The starting design is a 125-residue nanobody that sits against the Antitoxin Xre/MbcA/ParS-like toxin-binding domain-containing protein from Vibrionaceae, mainly through CDR2 and CDR3.

Target sequence: MNEQLDAEIKSRLMAIFNDEALCDEWLSNSKKPLGGVSPLEALKRADGKAKVLEMIARIETGDFS

Starting nanobody: EVQLVESGGGLVQPGGSLRLSCAASGFTFKIYLMSWVRQAPGKGLEWIGRISFLGSTTYNPSLKSLVTISRDNSKNTLYLQMNSLRAEDTATYYCARNDLTLDSQGDVYAIMTYWGQGTTVTVSS

Co-folded model of the target and the binder:
């Protein structure tokens, strides 16, 4: 997992997957809600953290279909 | 070892209500999404709904008006409240732990990896 990754994002993804490799895979794959970029790529943009946290919140509520 | 034990099933009159419980042990209950599933005699499995560790629920649309799922993380217990029961709600009811993983496209999905033994509900006059 990227050591410069936001601690909140890291902590919440570990709670979701309980598997660092799955966290890294999720962060690295492109997402349609992000316009086809990965969460890691989106985090380089000014509004990217908010969008990534919204996706995480949907997973946490069981809304991922 | 992961264990899920359902209870609270039995005979109930049409129009009645029933609350099922699922006692969890052997894992950190409060960080897992949990599901209820049922199987009517001679039928396939029917997913009822899921509750997140934050308490947010998602239901099968055809059952949404019948059921409410809740959890008490301090007691490691999942609940299913059923109201206005009908004969077609006769089934064995299972709780299941959802493990989250990724498909080949990197999208999240749930696997129901551990199941209880089930509790039987019979709705009959």
């Amino acid at each position: 997992m990227n050591e410069q990754l936001d601690a909140e994002i890291k902590s919440r993804l570990m709670a979701i997957f309980n598997d660092e490799a799955l966290c890294d895979e999720w962060l690295s794959n492109s997402k349609k809600p992000l316009g086809g970029v990965s969460p890691l790529e989106a985090l380089k943009r000014a509004d990217g953290k908010a969008k990534v946290l919204e996706m995480i919140a949907r997973i946490e509520t069981g809304d991922f279909s | 070892e992961v264990q899920l034990v359902e209870s609270g099933g039995g005979l109930v009159q049409p129009g009645g209500s029933l609350r099922l419980s699922c006692a969890a042990s052997g894992f950190t209950f409060k960080i897992y999404l949990m599901s209820w599933v049922r199987q009517a005699p001679g039928k396939g499995l029917e997913w009822i709904g899921r509750i997140s560790f934050l308490g947010s629920t998602t239901y099968n649309p055809s059952l949404k008006s019948l059921v409410t799922i809740s959890r008490d993380n301090s007691k490691n217990t999942l609940y299913l409240q059923m109201n206005s029961l009908r004969a077609e709600d006769t089934a064995t009811y299972y709780c299941a732990r959802n493990d989250l993983t990724l498909d080949s496209q990197g999208d999240v999905y749930a696997i129901m990896t551990y199941w209880g033994q089930g509790t039987t509900v019979t709705v009959s006059s």

Numbering is sequential along each chain, with no antibody scheme. In CDR3, Leu100, Leu102, Val108 and Ala110 cover a largely hydrophobic surface that includes target Phe17, Trp26 and Phe64, while CDR2 lies along target Glu60, Thr61 and Gly62. All structures and outcomes here are computed, not measured. Each step alters the baseline, the best design so far.

## Step 1: L102R

Binder Leu102 nestles against target Phe17, Leu22, Glu25 and Trp26. Does L102R retain, exceed or fall short of the baseline's predicted binding?

It falls far short, and no reliable pose emerges. Despite the nearby glutamate, this mostly nonpolar site probably cannot accommodate a long, charged side chain.

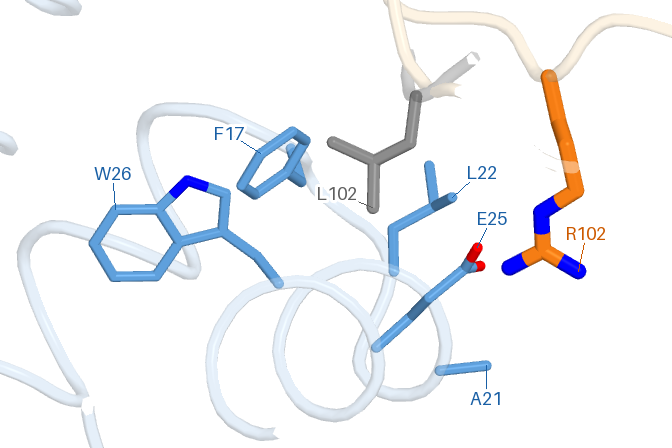
L102R overlaid on the baseline pose near target Phe17, Leu22, Glu25 and Trp26, with the old side chain gray, the new orange and target residues blue. These views use one predicted model apiece and draw its polar contacts as dashes; only those that persist from model to model count as bonds in the text.

## Step 2: S56D/G106P

Binder Ser56 touches target Thr61, and the backbone of binder Gly106 hydrogen-bonds to target Lys31. Is S56D/G106P predicted to bind more tightly than the baseline?

No, far less tightly, and its placement is uncertain. Proline may distort the loop, or aspartate may sit poorly near target Glu60; either could be responsible.

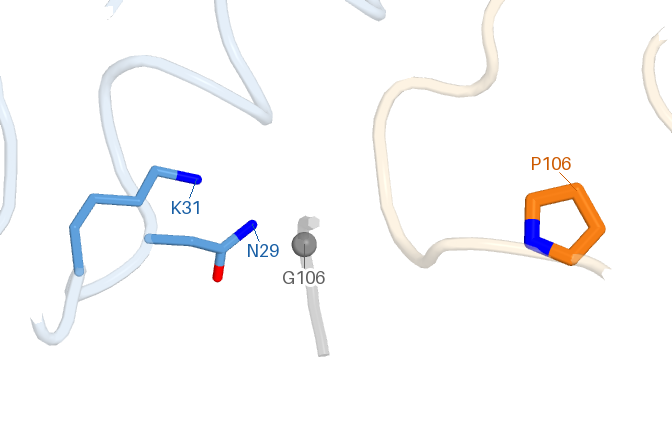
G106P overlaid on the baseline pose beside target Asn29 and Lys31.

## Step 3: S56V

S56V changes only the serine resting on target Thr61. Which should bind more strongly, variant or baseline?

The variant is predicted to be stronger and becomes the baseline. Val56 keeps the same partner, and its nonpolar branches plausibly suit the threonine's methyl group better.

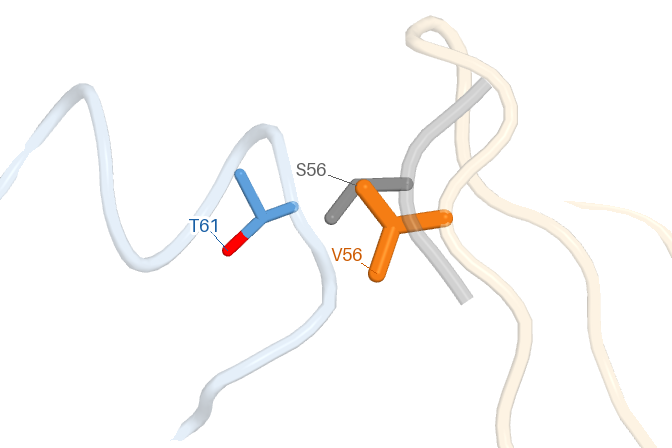
S56V beside target Thr61.

## Step 4: V108L

Binder Val108 fits against target Phe17, Ile59 and Phe64. Does V108L match, surpass or trail the baseline's modelled binding?

It trails badly, with no dependable pose. Both residues are hydrophobic, so leucine's extra length and different branching are the likely trouble.

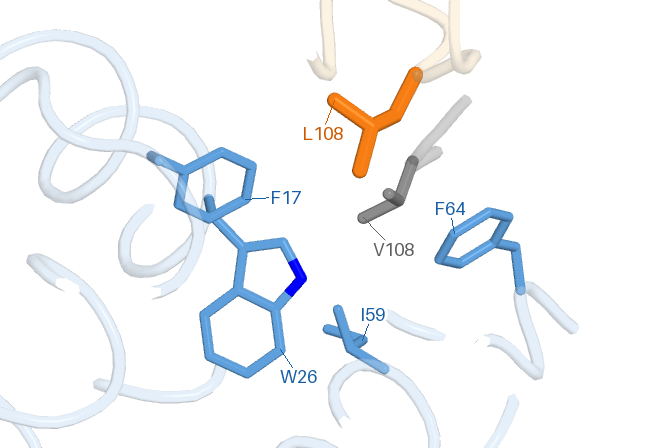
V108L overlaid on the baseline pose among target Phe17, Trp26, Ile59 and Phe64.

## Step 5: Q105G/A110P

Binder Gln105 has no consistent partner, while Ala110 leans on target Phe64. Does Q105G/A110P tighten predicted binding?

No, it is about as tight, so the baseline stays. Gly105 grazes target Asn29, and Pro110 keeps the phenylalanine contact, which may be why the pair is tolerated.

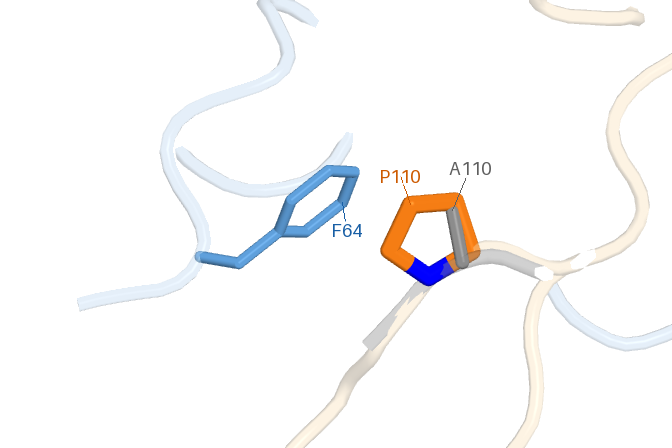
A110P beside target Phe64.

## Step 6: I31N/N98E

In CDR1, Ile31 just brushes target Ala15, and in CDR3, Asn98 makes no lasting target contact. Which ranks higher for binding, I31N/N98E or the baseline?

The variant is predicted to be far stronger, and both changes carry forward. Asn31 lightly touches target Ala15 and Asn18, Glu98 finds no steady partner, and binder Arg50 loses its hydrogen bond to the backbone of target Gly62. These contacts do not explain the gain, and neither change can be credited alone.

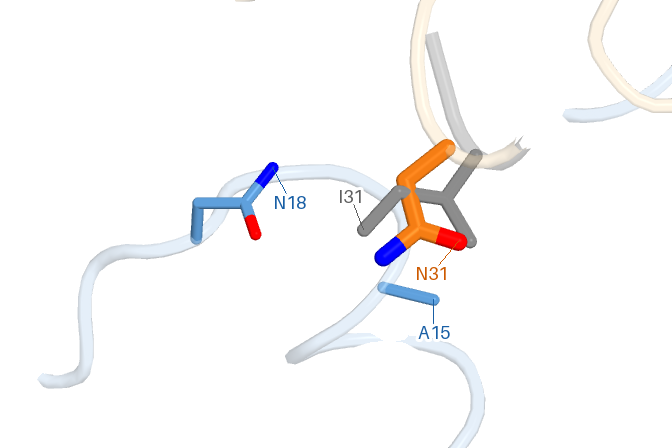
I31N near target Ala15 and Asn18.

## Step 7: Y32N/S52Y

Binder Tyr32 hydrogen-bonds to target Asn18. Binder Ser52 does likewise to the backbone of target Glu60 and touches neighbouring Thr61. Does Y32N/S52Y preserve, raise or lower computed binding?

It lowers it sharply. Asn32 has no stable contact, Tyr52 lies on target Gly62 and Phe64, and binder Val108 leaves target Ile59. Losing both hydrogen bonds probably contributes.

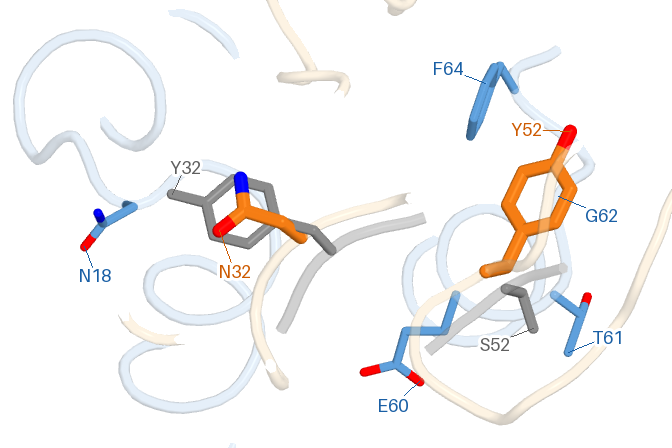
Y32N/S52Y with target Asn18, Glu60, Thr61, Gly62 and Phe64.

## Step 8: Y32D

Y32D replaces only the tyrosine bonded to target Asn18. Is it expected to bind more tightly than the baseline?

No, less tightly. Asp32 makes no sustained target contact; like asparagine, it seems too short to bridge the gap that tyrosine spans.

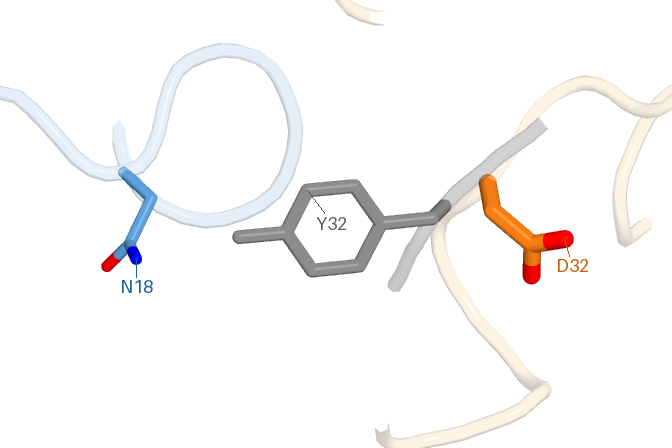
Y32D near target Asn18.

## Step 9: S52G/L102F

S52G/L102F replaces the serine bonded to target Glu60 and the leucine beside target Phe17 and Trp26. Which binds more strongly in the prediction, variant or baseline?

The baseline, by a wide margin, and the variant has no convincing pose. Glycine lacks the serine's hydroxyl and phenylalanine may crowd the leucine's site, but their effects cannot be separated.

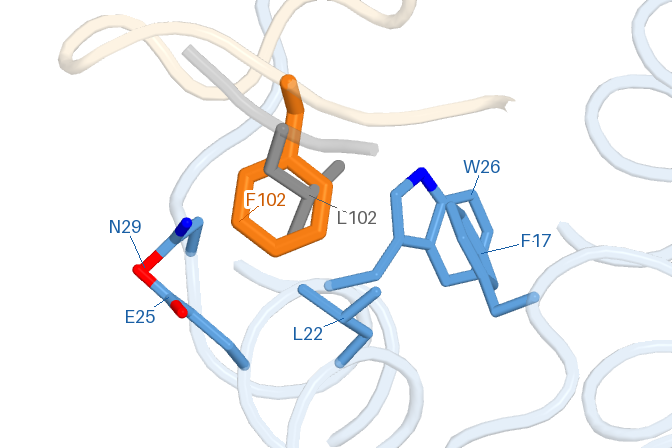
L102F with target Phe17, Leu22, Glu25 and Trp26.

## Step 10: L100F

Binder Leu100 now rests on target Phe17 and Phe64. Does L100F retain, exceed or fall short of the baseline's predicted binding?

It falls short, although Phe100 keeps both partners and adds target Ile16 and Ile59, and binder Ala110 regains contact with target Phe64. The contacts leave this unexplained; perhaps the rigid ring fits only with strain.

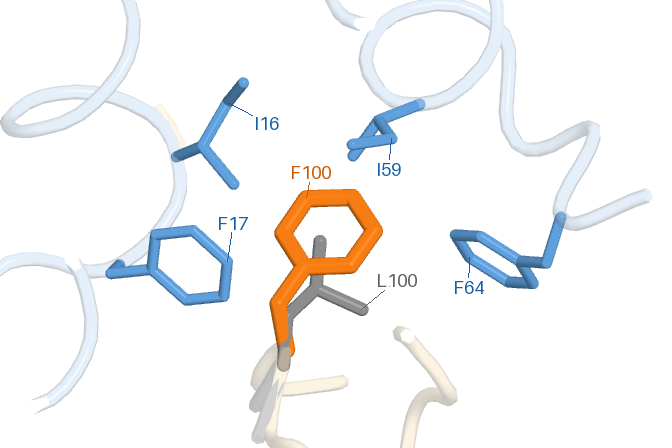
L100F among target Ile16, Phe17, Ile59 and Phe64.

## Step 11: L54R

Binder Leu54 lies against target Glu60. Does L54R give tighter modelled binding?

No, about the same, and leucine stays. Arg54 keeps that contact and adds a salt bridge to the glutamate, while binder Leu100 reaches target Ile16. However, the new charge also sits near target Arg12, and repulsion may cancel the benefit.

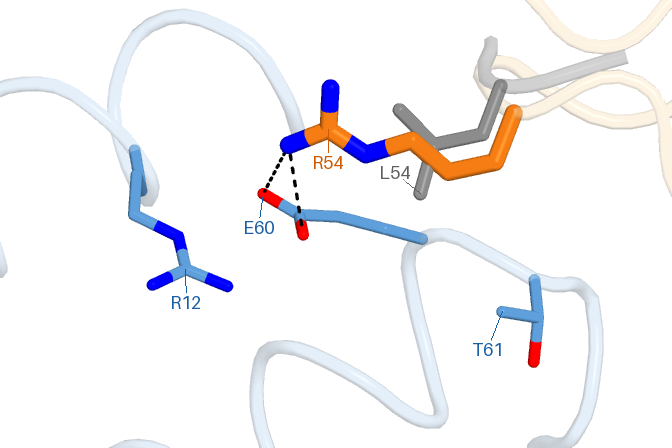
L54R near target Arg12, Glu60 and Thr61.

## Step 12: F53M

Binder Phe53 presses on target Ile16 and Glu60. Between F53M and the baseline, which should bind more strongly?

The variant is computed to be stronger and becomes the baseline. Met53 keeps only the glutamate contact, and binder Val108 parts from target Ile59. Fewer contacts hardly explain a gain, though flexible methionine may settle more easily than a ring.

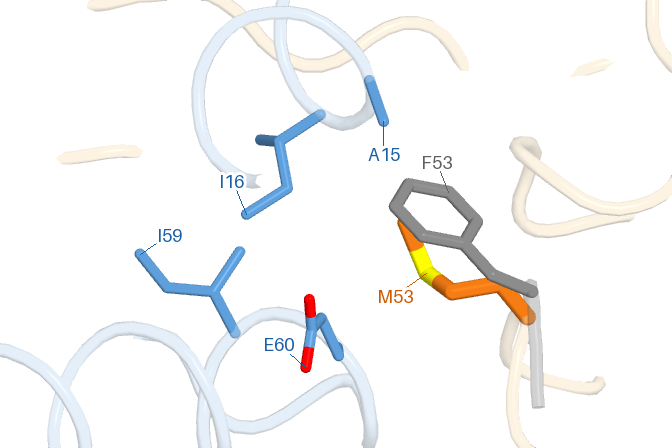
F53M with target Ala15, Ile16, Ile59 and Glu60.

## Step 13: L33R/D103Y

Binder Leu33 meets target Phe64, and binder Asp103 skims target Glu25. Does L33R/D103Y equal, beat or trail the baseline in predicted binding?

It trails by a long way. Both new residues keep those contacts, but binder Gly106 loses its hydrogen bond to target Lys31. A shifted CDR3, or a charge beside the phenylalanine, could be the cause.

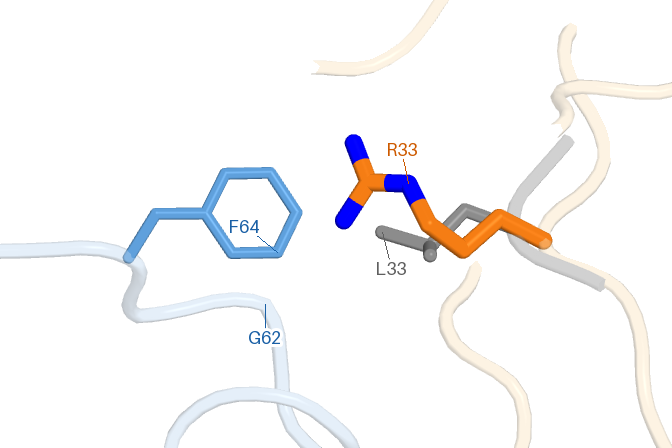
L33R near target Gly62 and Phe64.

## Step 14: L102Y

L102Y puts tyrosine where leucine meets target Phe17, Leu22, Glu25 and Trp26. Is binding predicted to tighten?

No, it is far weaker, with no trustworthy pose. Taken with the arginine and phenylalanine variants, this suggests little room for anything larger than leucine.

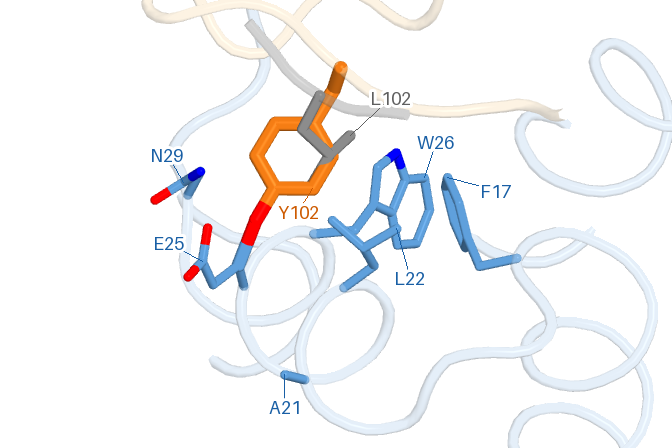
L102Y with target Phe17, Leu22, Glu25 and Trp26.

## Step 15: L100N

Binder Leu100 covers target Ile16, Phe17 and Phe64. Which has the stronger computed binding, L100N or the baseline?

The baseline, by far. Asn100 hydrogen-bonds to the backbone of target Ile16 and still touches it and Phe17, but loses Phe64; binder Val108 regains target Ile59. The new bond apparently cannot repay placing a polar group on this hydrophobic surface.

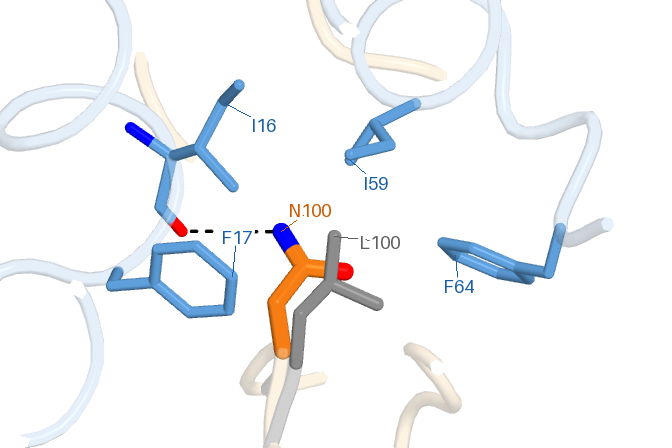
L100N among target Ile16, Phe17, Ile59 and Phe64.

## Step 16: D103Y

Binder Asp103 makes only glancing contact with target Glu25. Does D103Y alone maintain, improve or reduce predicted binding?

It reduces it greatly, leaving the pose uncertain. So faint a contact does not explain this; aspartate may instead support the loop's shape. This change could account for step 13, so the effect of L33R remains unknown.

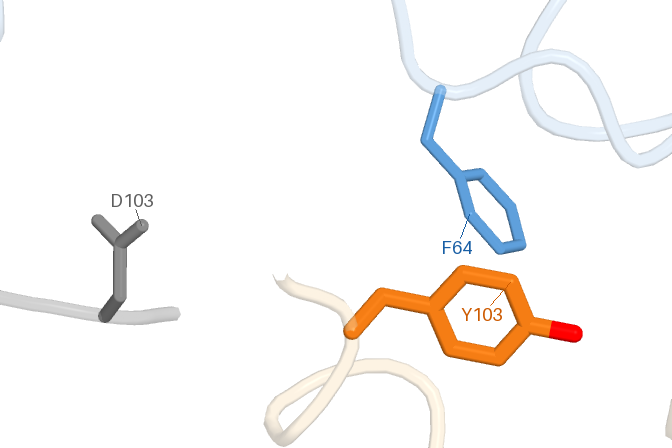
D103Y overlaid on the baseline pose, with target Phe64.

## Step 17: L102R/D103N

L102R/D103N replaces both the leucine against target Phe17 and Trp26 and the aspartate near target Glu25. Is it modelled to bind more tightly than the baseline?

No, much less tightly, and it cannot be placed reliably. L102R alone is very damaging in step 1, so this says little about D103N.

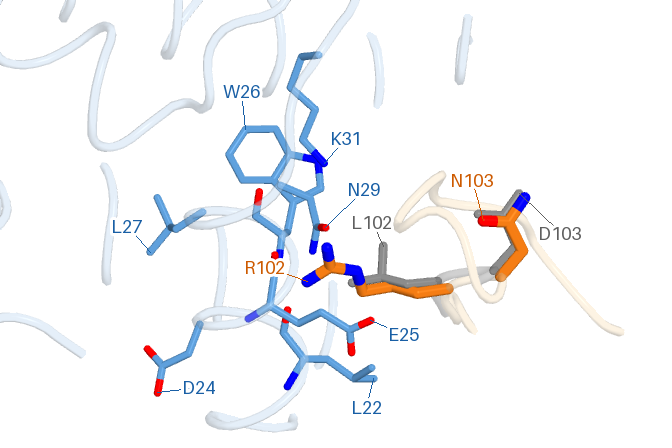
L102R/D103N overlaid on the baseline pose near target Leu22, Glu25 and Trp26.

## Step 18: L54G/V56Y

Binder Leu54 rests on target Glu60, their backbones hydrogen-bonded, and binder Val56 touches target Thr61. Which should bind more strongly, L54G/V56Y or the baseline?

The baseline is predicted to be much stronger. Gly54 loses steady contact, Tyr56 stays on the threonine, and binder Val108 regains target Ile59. Glycine may loosen CDR2, though tyrosine's bulk could also matter.

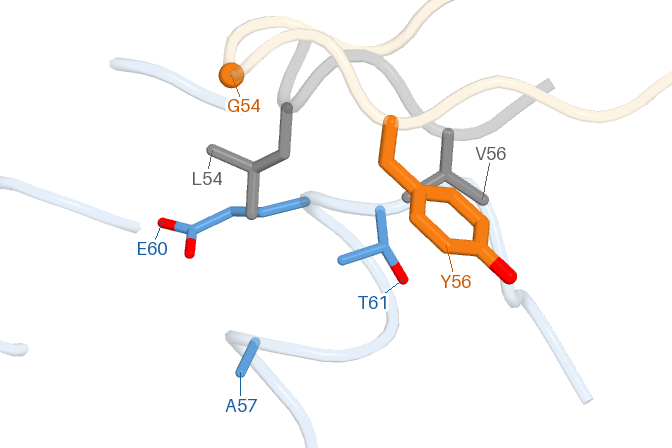
L54G/V56Y near target Ala57, Glu60 and Thr61.

## The resulting design

The best design comes from step 12 and carries I31N/F53M/S56V/N98E. It is predicted to bind far better than the start, with a confidently modelled interface.

Final nanobody: EVQLVESGGGLVQPGGSLRLSCAASGFTFKNYLMSWVRQAPGKGLEWIGRISMLGVTTYNPSLKSLVTISRDNSKNTLYLQMNSLRAEDTATYYCAREDLTLDSQGDVYAIMTYWGQGTTVTVSS

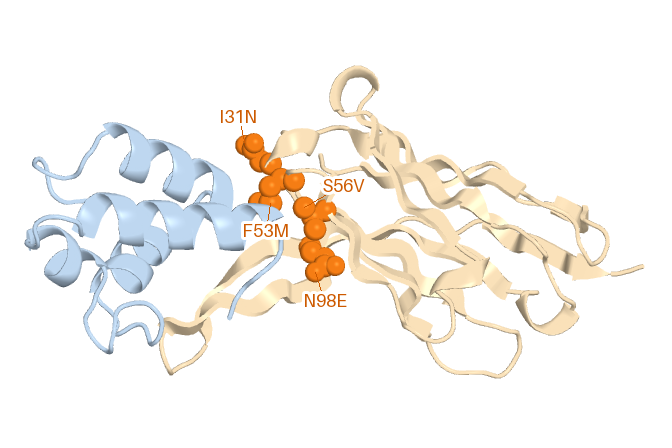
The final complex, with the target pale blue, the binder pale orange and side chains that differ from the start as orange spheres.

The predictions favor closely sized aliphatic side chains in CDR3: Leu100 on target Ile16, Phe17 and Phe64, Leu102 against target Phe17, Leu22, Glu25 and Trp26, and Val108 on target Phe17 and Phe64. Every larger or more polar replacement tried at these positions fares worse. They also favor keeping binder Asp103 and, less certainly, the backbone bond from Gly106 to target Lys31.

Along target Glu60 and Thr61, the favored CDR2 combines hydrogen bonds from Ser52 and the Leu54 backbone with flexible Met53 and small, nonpolar Val56. Elsewhere in the binder, the predictions prefer tyrosine at position 32 to short polar residues, and favor Asn31 with Glu98 as a pair. Above all, they argue against adding bulk or charge to the hydrophobic CDR3 contacts, or trading their fit for an extra hydrogen bond.